Biochemist: The target is a DUF4440 domain-containing protein from Rhodobacterales, paired with a 93-residue minibinder.

Target sequence: MTDAAKFWAKLWDLEERFWTEGADAARRMSAKGAVFVLPYPAGILQGDMVFREKDVAQRWRSVVMTERYLQRQGHIAVLAYRVSAERSDDPIYEALCTSTYLLDDENWLRLSHQQNPLAPIAT

Starting binder: NVMTTEELAKEAAELMATIERLLEMVDKLPDSEEADDLFIQLENVKPDVKYIQFRLRVIGKMSPAQEKESSAQANKAYTKLMELKARVEKLAQ

In silico complex, binder last:
């Protein structure tokens, strides 16, 4: 497996863990000044406010990311995808998402994230 | 052809097994741009099949409309997977 393929797999693993591992993991995988654009009422958040926000900090039980795209330009990588996320007490959540990662020292850290929610899936 | 909820579960499991076998074959190939593309495309079919499994787990028994939609998704994944399988086999020659 080439370095390009390994990089591709690594970034998608980081993005999945953002959804499933909770606030502490998300904070460790994010740049200090990271900017999130989330659906109302959360809105635009930055820094520690991102990881105190209830909707960002929640641990989803499982997610599937479809329609995945990755564009790398040197030390910057942009991911775009459709997420489908579930946890036992809520309707399935779906959104179109982007995340921007920056290579800082030897770690890829999420610099920004945006969610554009879709209508709930009928069950 | 519309599959029942139970048939969809079996089909999705078989598609996943096929994807994993093909990924193993690609991993044994010499590094190349074609092998990298096959890896990424196979890895991108995987979520489409996992989405079917995800819905089966959350919904349980699907309605006829849900079965029809999921069957179309499974058939599309199967078609793409067979195209990738042919490419993997050709590259392995």
């Amino acid at each position: 497996m080439t370095d390009a393929a390994k990089f591709w797999a690594k970034l998608w693993d980081l993005e999945e863990r953002f959804w499933t591992e909770g606030a502490d993991a998300a904070r460790r995988m994010s740049a200090k000044g990271a900017v999130f654009v989330l659906p109302y009422p959360a809105g635009i958040l930055q820094g520690d406010m991102v990881f105190r926000e209830k909707d960002v900090a929640q641990r989803w039980r499982s997610v599937v990311m479809t329609e995945r795209y990755l564009q790398r330009q040197g030390h910057i990588a942009v991911l775009a995808y459709r997420v489908s996320a579930e946890r036992s007490d809520d309707p399935i959540y779906e959104a179109l998402c982007t995340s921007t990662y920056l290579l800082d020292d030897e770690n890829w850290l999420r610099l920004s994230h945006q969610q554009n929610p879709l209508a709930p899936i009928a069950t | 052809n519309v599959m029942t909820t139970e048939e969809l579960a079996k089909e999705a499991a078989e598609l996943m097994a096929t994807i994993e076998r093909l990924l193993e074959m690609v991993d044994k190939l010499p590094d190349s741009e074609e092998a990298d593309d096959l890896f990424i495309q196979l890895e991108n079919v995987k979520p489409d099949v996992k989405y079917i499994q995800f819905r089966l787990r959350v919904i349980g028994k699907m309605s006829p409309a849900q079965e029809k939609e999921s069957s179309a998704q499974a058939n599309k994944a199967y078609t793409k997977l067979m195209e990738l399988k042919a490419r993997v086999e050709k590259l392995a020659q």

Where is the site?

Structural biologist: It spans the target's N-terminal helix around W8, strands carrying V64, T66, S84, E86 and E94, and loop residues including R68 and I92. The binder's helix 2 supplies most contacts. All structures and binding effects here come from computation, not laboratory measurement.

Biochemist: The starting binder is the current lead. How does the first trial, V58W, compare?

Structural biologist: V58, on helix 2, rests against target E86 and I92. The variant is predicted to bind about as well. Tryptophan keeps both contacts and hydrogen-bonds to E86, but binder R57 loses its bond to target S62, perhaps cancelling the gain. Valine stays.

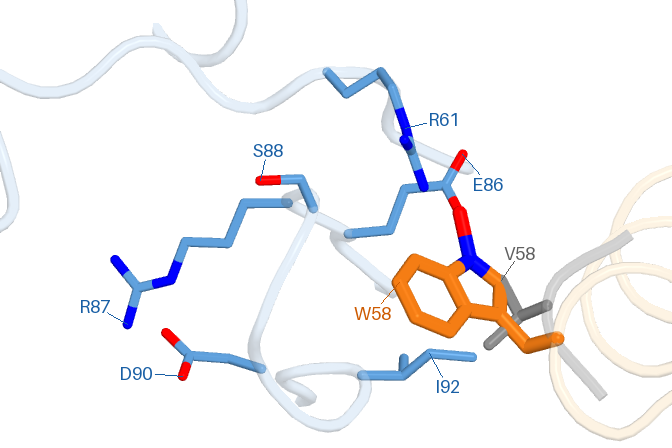
V58W near target E86 and I92, with the old side chain gray, the new one orange and target residues blue. In every panel, a dashed line is a polar contact in that particular model; the discussion ignores those that don't recur across predictions.

Biochemist: What's the verdict on N44H?

Structural biologist: N44, on helix 2, touches target W8 and hydrogen-bonds to R68. The prediction is unfavorable: weaker binding. Histidine only grazes both, suggesting that its ring fits poorly between them, and new salt bridges elsewhere don't compensate.

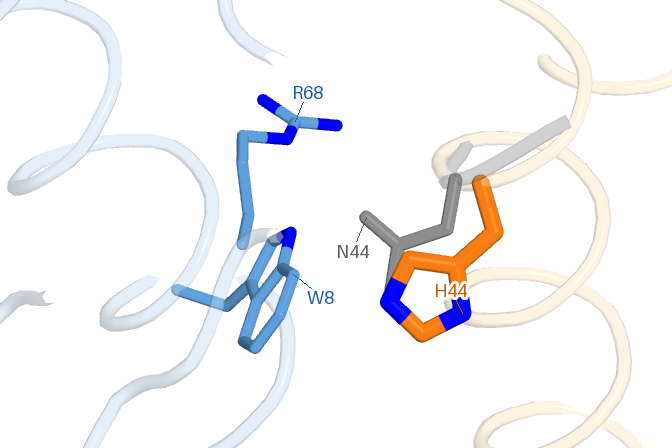
N44H beside target W8 and R68.

Biochemist: Does F54N enhance affinity?

Structural biologist: F54, on helix 2, covers target V64, S84, A85, E86 and I92. Predicted affinity is diminished. Asparagine merely brushes V64, and the binder shifts, losing contacts near the target's N-terminus. A small polar amide probably cannot replace that broad nonpolar surface.

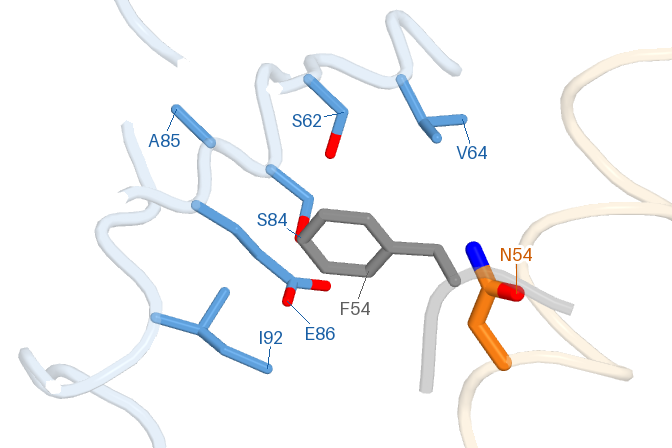
F54N with target V64, S84, A85, E86 and I92.

Biochemist: Would E43T help or hurt?

Structural biologist: E43, on helix 2, lies against target W8 and has a backbone hydrogen bond with R68. The mutation is expected to hurt. The backbone bond survives, but the W8 contact goes, presumably because threonine is too short.

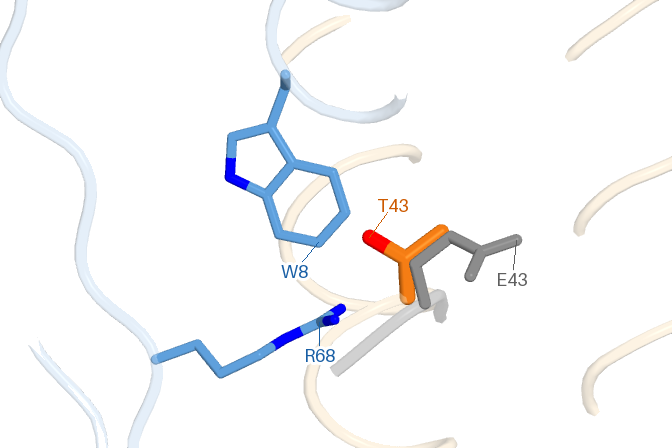
E43T near target W8 and R68.

Biochemist: Does R57T damage the interface?

Structural biologist: R57, on helix 2, hydrogen-bonds to target S62 and forms a salt bridge with E86, close to the target's positive R61. Predicted binding holds. Threonine makes no lasting contact, so relief from repulsion may offset the lost bonds. The current lead is unchanged.

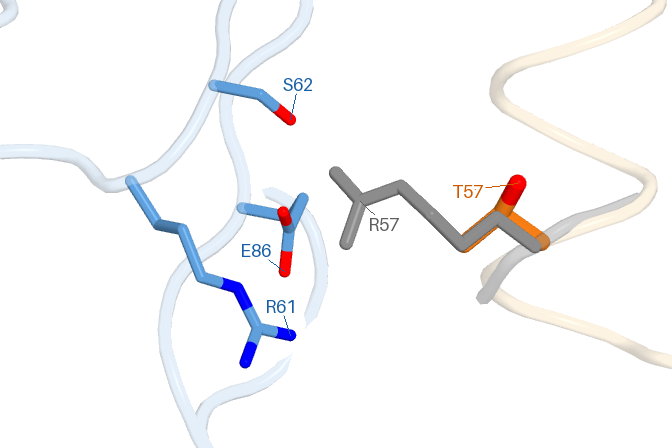
R57T with target R61, S62 and E86.

Biochemist: How does F54Y bind compared with the current lead?

Structural biologist: F54 spans the target patch from V64 to I92. The variant is modelled to bind more weakly. Tyrosine hydrogen-bonds to the backbone of target E86 but leaves S84 and A85. Accommodating the hydroxyl may pull the ring out of place.

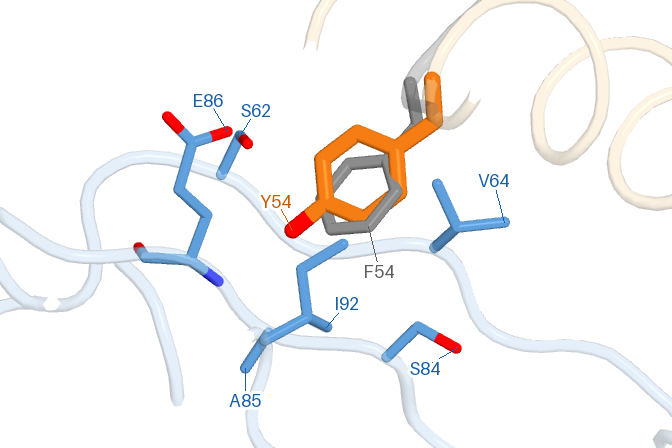
F54Y among target V64, S84, A85, E86 and I92.

Biochemist: And the verdict on F39M?

Structural biologist: F39, on helix 2, nestles against target M1, A5 and W8. Unfavorable, with weaker computed binding. Methionine only skims M1, and binder D31 and R57 each lose a polar interaction. A flexible chain apparently cannot stand in for the flat ring.

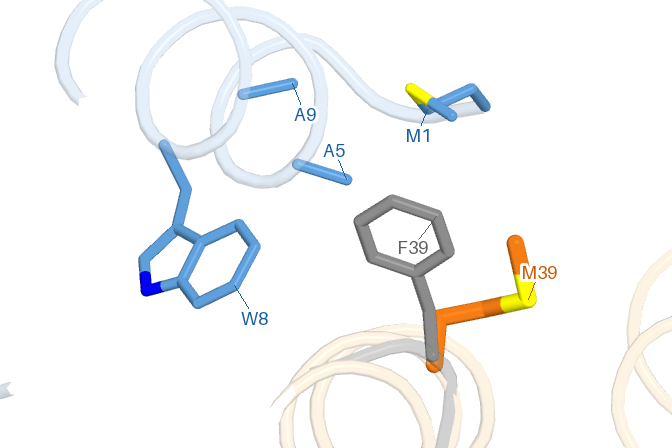
F39M beside target M1, A5 and W8.

Biochemist: Is affinity enhanced by E43R+V58A?

Structural biologist: E43 meets target W8 and R68, while V58 meets target E86 and I92. It is predicted to fall. Arginine keeps the old contacts and pairs with target D13, but brings positive charge near R68. Alanine retains only I92. Repulsion, lost packing or both could be responsible.

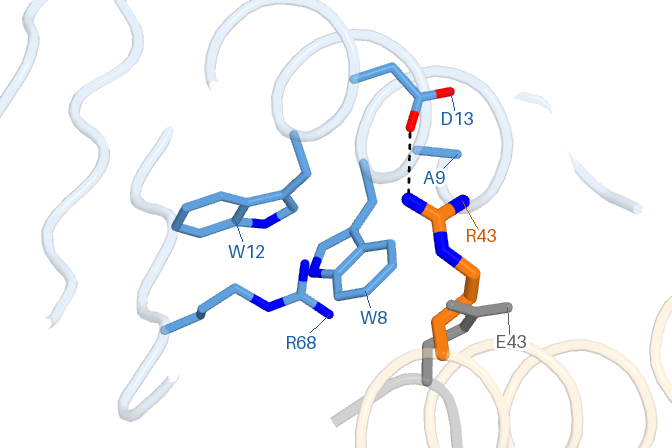
E43R with target W8, D13 and R68.

Biochemist: Would I40F help or hurt the interaction?

Structural biologist: I40, on helix 2, leans on target W8. Neither, really, according to the prediction. Phenylalanine touches W8 too, so it seems to do the same hydrophobic job. Isoleucine stays.

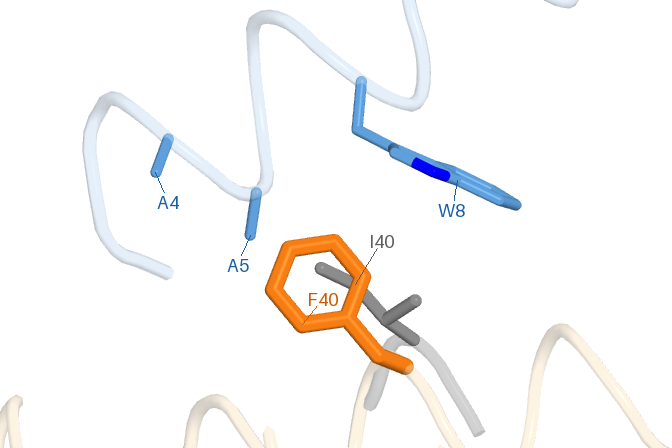
I40F near target A4, A5 and W8.

Biochemist: Would Q66W damage the interface?

Structural biologist: Q66, on helix 3, hydrogen-bonds to the backbone of target A122. Predicted binding suffers greatly. The variant cannot be placed reliably, so its contacts are unknown. Losing the amide and adding bulk beside the target's tail are plausible causes.

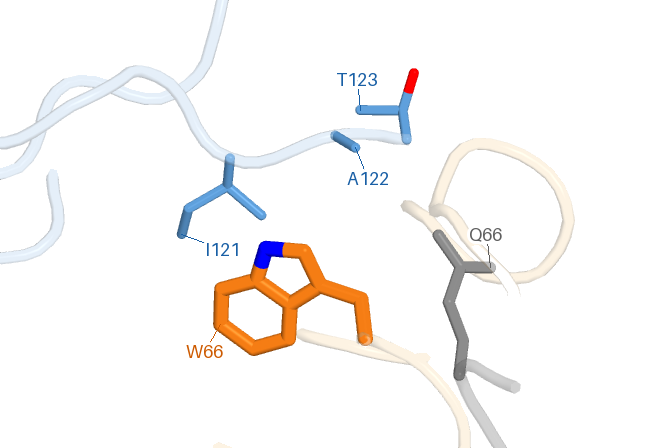
Q66W laid onto the earlier design's pose, beside target I121, A122 and T123.

Biochemist: How does Y51H compare?

Structural biologist: Y51, on helix 2, touches target S84 and hydrogen-bonds to E94. The variant is predicted to bind more tightly and becomes the current lead. Histidine hydrogen-bonds to both, although binder R57 loses its salt bridge. The smaller ring, with nitrogens that can donate or accept, probably suits this polar pair.

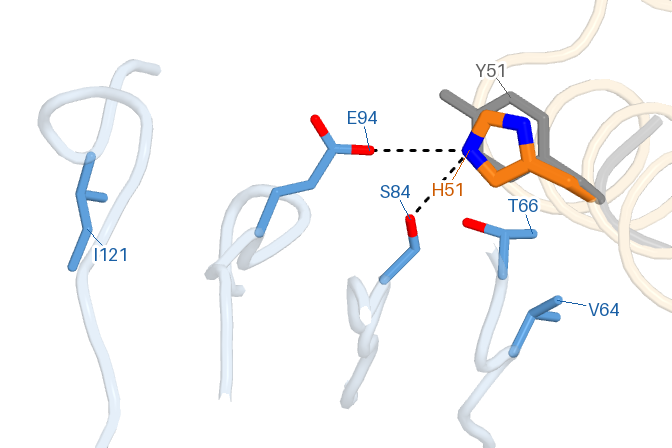
Y51H with target T66, S84 and E94.

Biochemist: What's the binding verdict on D36Y+I40Y?

Structural biologist: D36, on helix 2, hydrogen-bonds to target T2, and I40 contacts target W8. Unfavorable: modelled binding weakens. Y36 trades T2 for target A4 and A5. Y40 still meets W8, but binder E43 and N44 no longer do. The larger rings may displace their neighbours, though neither mutation can be singled out.

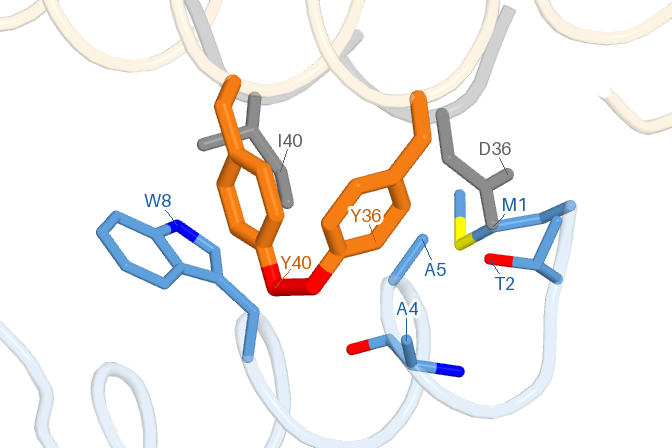
D36Y+I40Y near target T2, A4, A5 and W8.

Biochemist: Does D31L+I40W raise affinity?

Structural biologist: D31, in a binder loop, touches target T2 and bonds to the M1 backbone, while I40 sits against target W8. Computed affinity is greatly diminished. Leucine makes no stable contact. Tryptophan spreads over target A4, A5 and W8, and binder N44 loses W8 and R68. A released loop and crowding could both contribute.

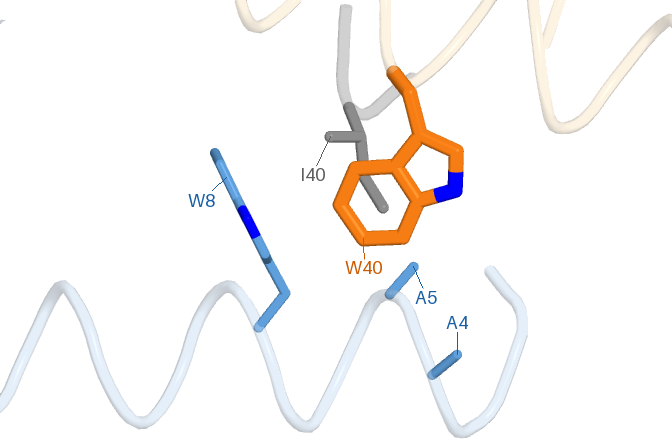
I40W beside target A4, A5 and W8.

Biochemist: Would N44M+R57I help or hurt?

Structural biologist: In the current lead, N44 contacts target W8 and R68, and R57 bonds to target S62. The pair is expected to hurt badly. Methionine touches both W8 and R68, while isoleucine loses S62. Given that R57T is tolerated, these contacts don't explain so large a drop.

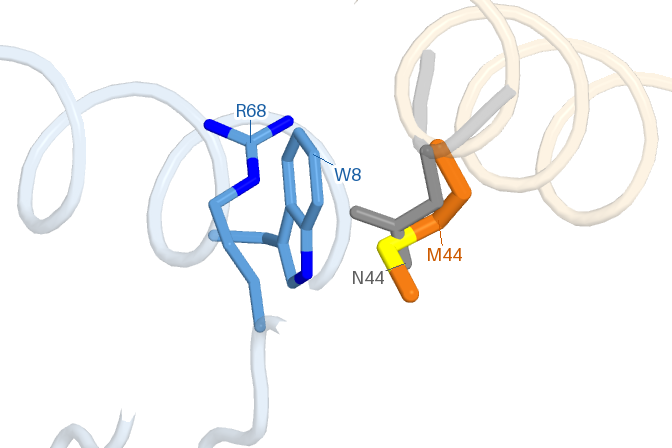
N44M with target W8 and R68.

Biochemist: Does N44L+R55K damage the interface?

Structural biologist: N44 has those same partners, and R55, also on helix 2, has no persistent target contact. Binding is predicted to benefit, so both mutations join Y51H in the current lead. Leucine lies against W8 and R68, and lysine just reaches target I121. Binder I59 and Q66 also engage the target's tail. Leucine may suit the indole and arginine's nonpolar stem, but the credit belongs to the pair.

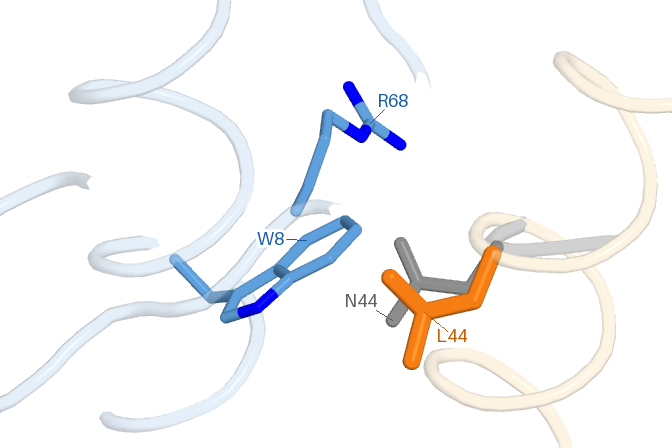
N44L with target W8 and R68.

Biochemist: How does L44F bind relative to that?

Structural biologist: L44 rests on target W8 and R68. The variant binds far more weakly in the prediction. Phenylalanine leaves W8 and only grazes target E67 and R68. As with histidine, a rigid ring seems the wrong shape here.

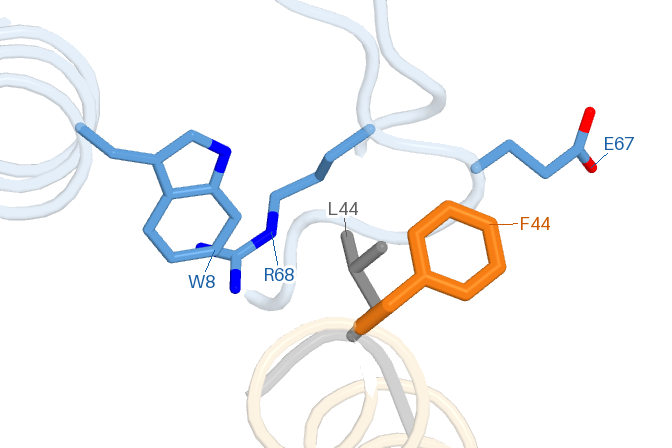
L44F near target W8, E67 and R68.

Biochemist: What's the verdict on I40W+V58R?

Structural biologist: I40 contacts target W8, and V58 contacts target E86 and I92. Strongly unfavorable: much weaker predicted binding. No dependable arrangement emerges, so contacts offer no explanation. Both pairs containing I40W fare badly, which casts suspicion on it without isolating it.

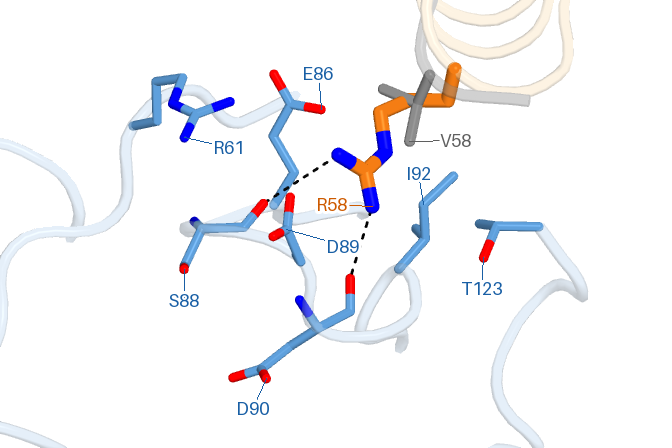
V58R near target R61, E86, D90 and I92.

Biochemist: Does F39I+D48S enhance affinity?

Structural biologist: F39 sits against the target's N-terminal helix, while D48, on helix 2, brushes target T66. Modelled affinity falls sharply. Serine still brushes T66, but isoleucine has no steady partner, and binder D31 and I40 lose their contacts. By analogy with F39M, the missing ring is the likelier cause, though D48S may contribute.

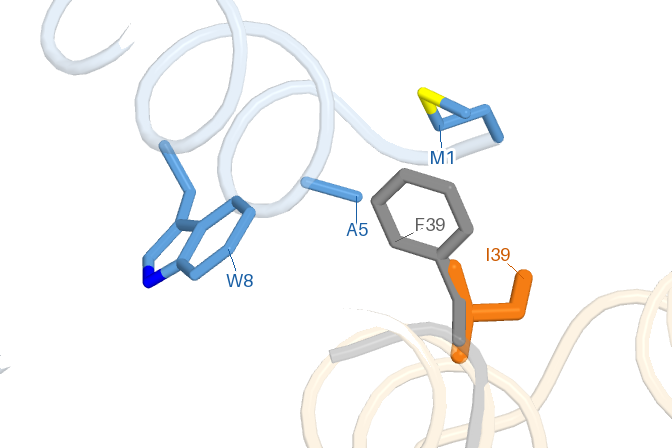
F39I beside target M1, A5 and W8.

Biochemist: Would P47G help or hurt?

Structural biologist: P47, within helix 2, presses on target T66. The mutation is predicted to help, and is carried forward. Glycine lightly touches target V64, M65, T66 and R68. Binder H51 gains contact with T66, while I59 loses target T123. Removing proline's ring may let the helix settle against the strand, even though glycine usually destabilizes helices.

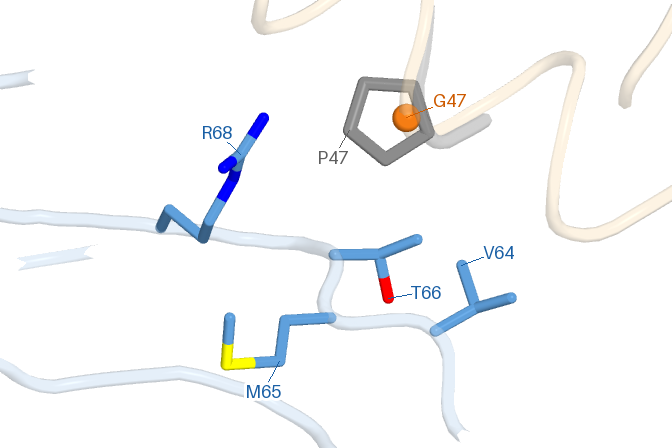
P47G with target V64, M65, T66 and R68.

Biochemist: Which design ranks best overall?

Structural biologist: The one carrying N44L+P47G+Y51H+R55K. It is predicted to bind far better than the start, with a confidently modelled interface.

Final binder: NVMTTEELAKEAAELMATIERLLEMVDKLPDSEEADDLFIQLELVKGDVKHIQFKLRVIGKMSPAQEKESSAQANKAYTKLMELKARVEKLAQ

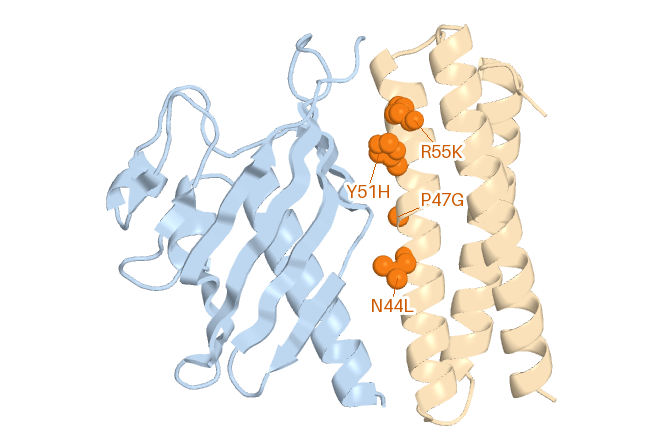
The final complex, with the target pale blue, the binder pale orange and side chains that differ from the start as orange spheres.

Biochemist: So what does this target want from a binder?

Structural biologist: The predictions favor a helix joining two largely nonpolar patches. Around target W8, they favor phenylalanine at binder position 39, isoleucine or phenylalanine at 40, glutamate's reach at 43, and leucine at 44, whose gain is seen only together with K55. Over target V64 and I92, they favor phenylalanine at 54, supported by valine at 58. Between the patches, they prefer glycine to proline at 47, and histidine at 51 for bonding to target S84 and E94. At the edges, they favor keeping polar D31, D36 and Q66 near the target's termini.

Binder position 57 tolerates threonine and 58 tolerates tryptophan, without predicted gain. The predictions argue against replacing F39 or F54, shortening E43, placing a ring at 44 or putting tryptophan at 66. Tyrosine and tryptophan at 40 also look risky, though that evidence comes only from paired mutations.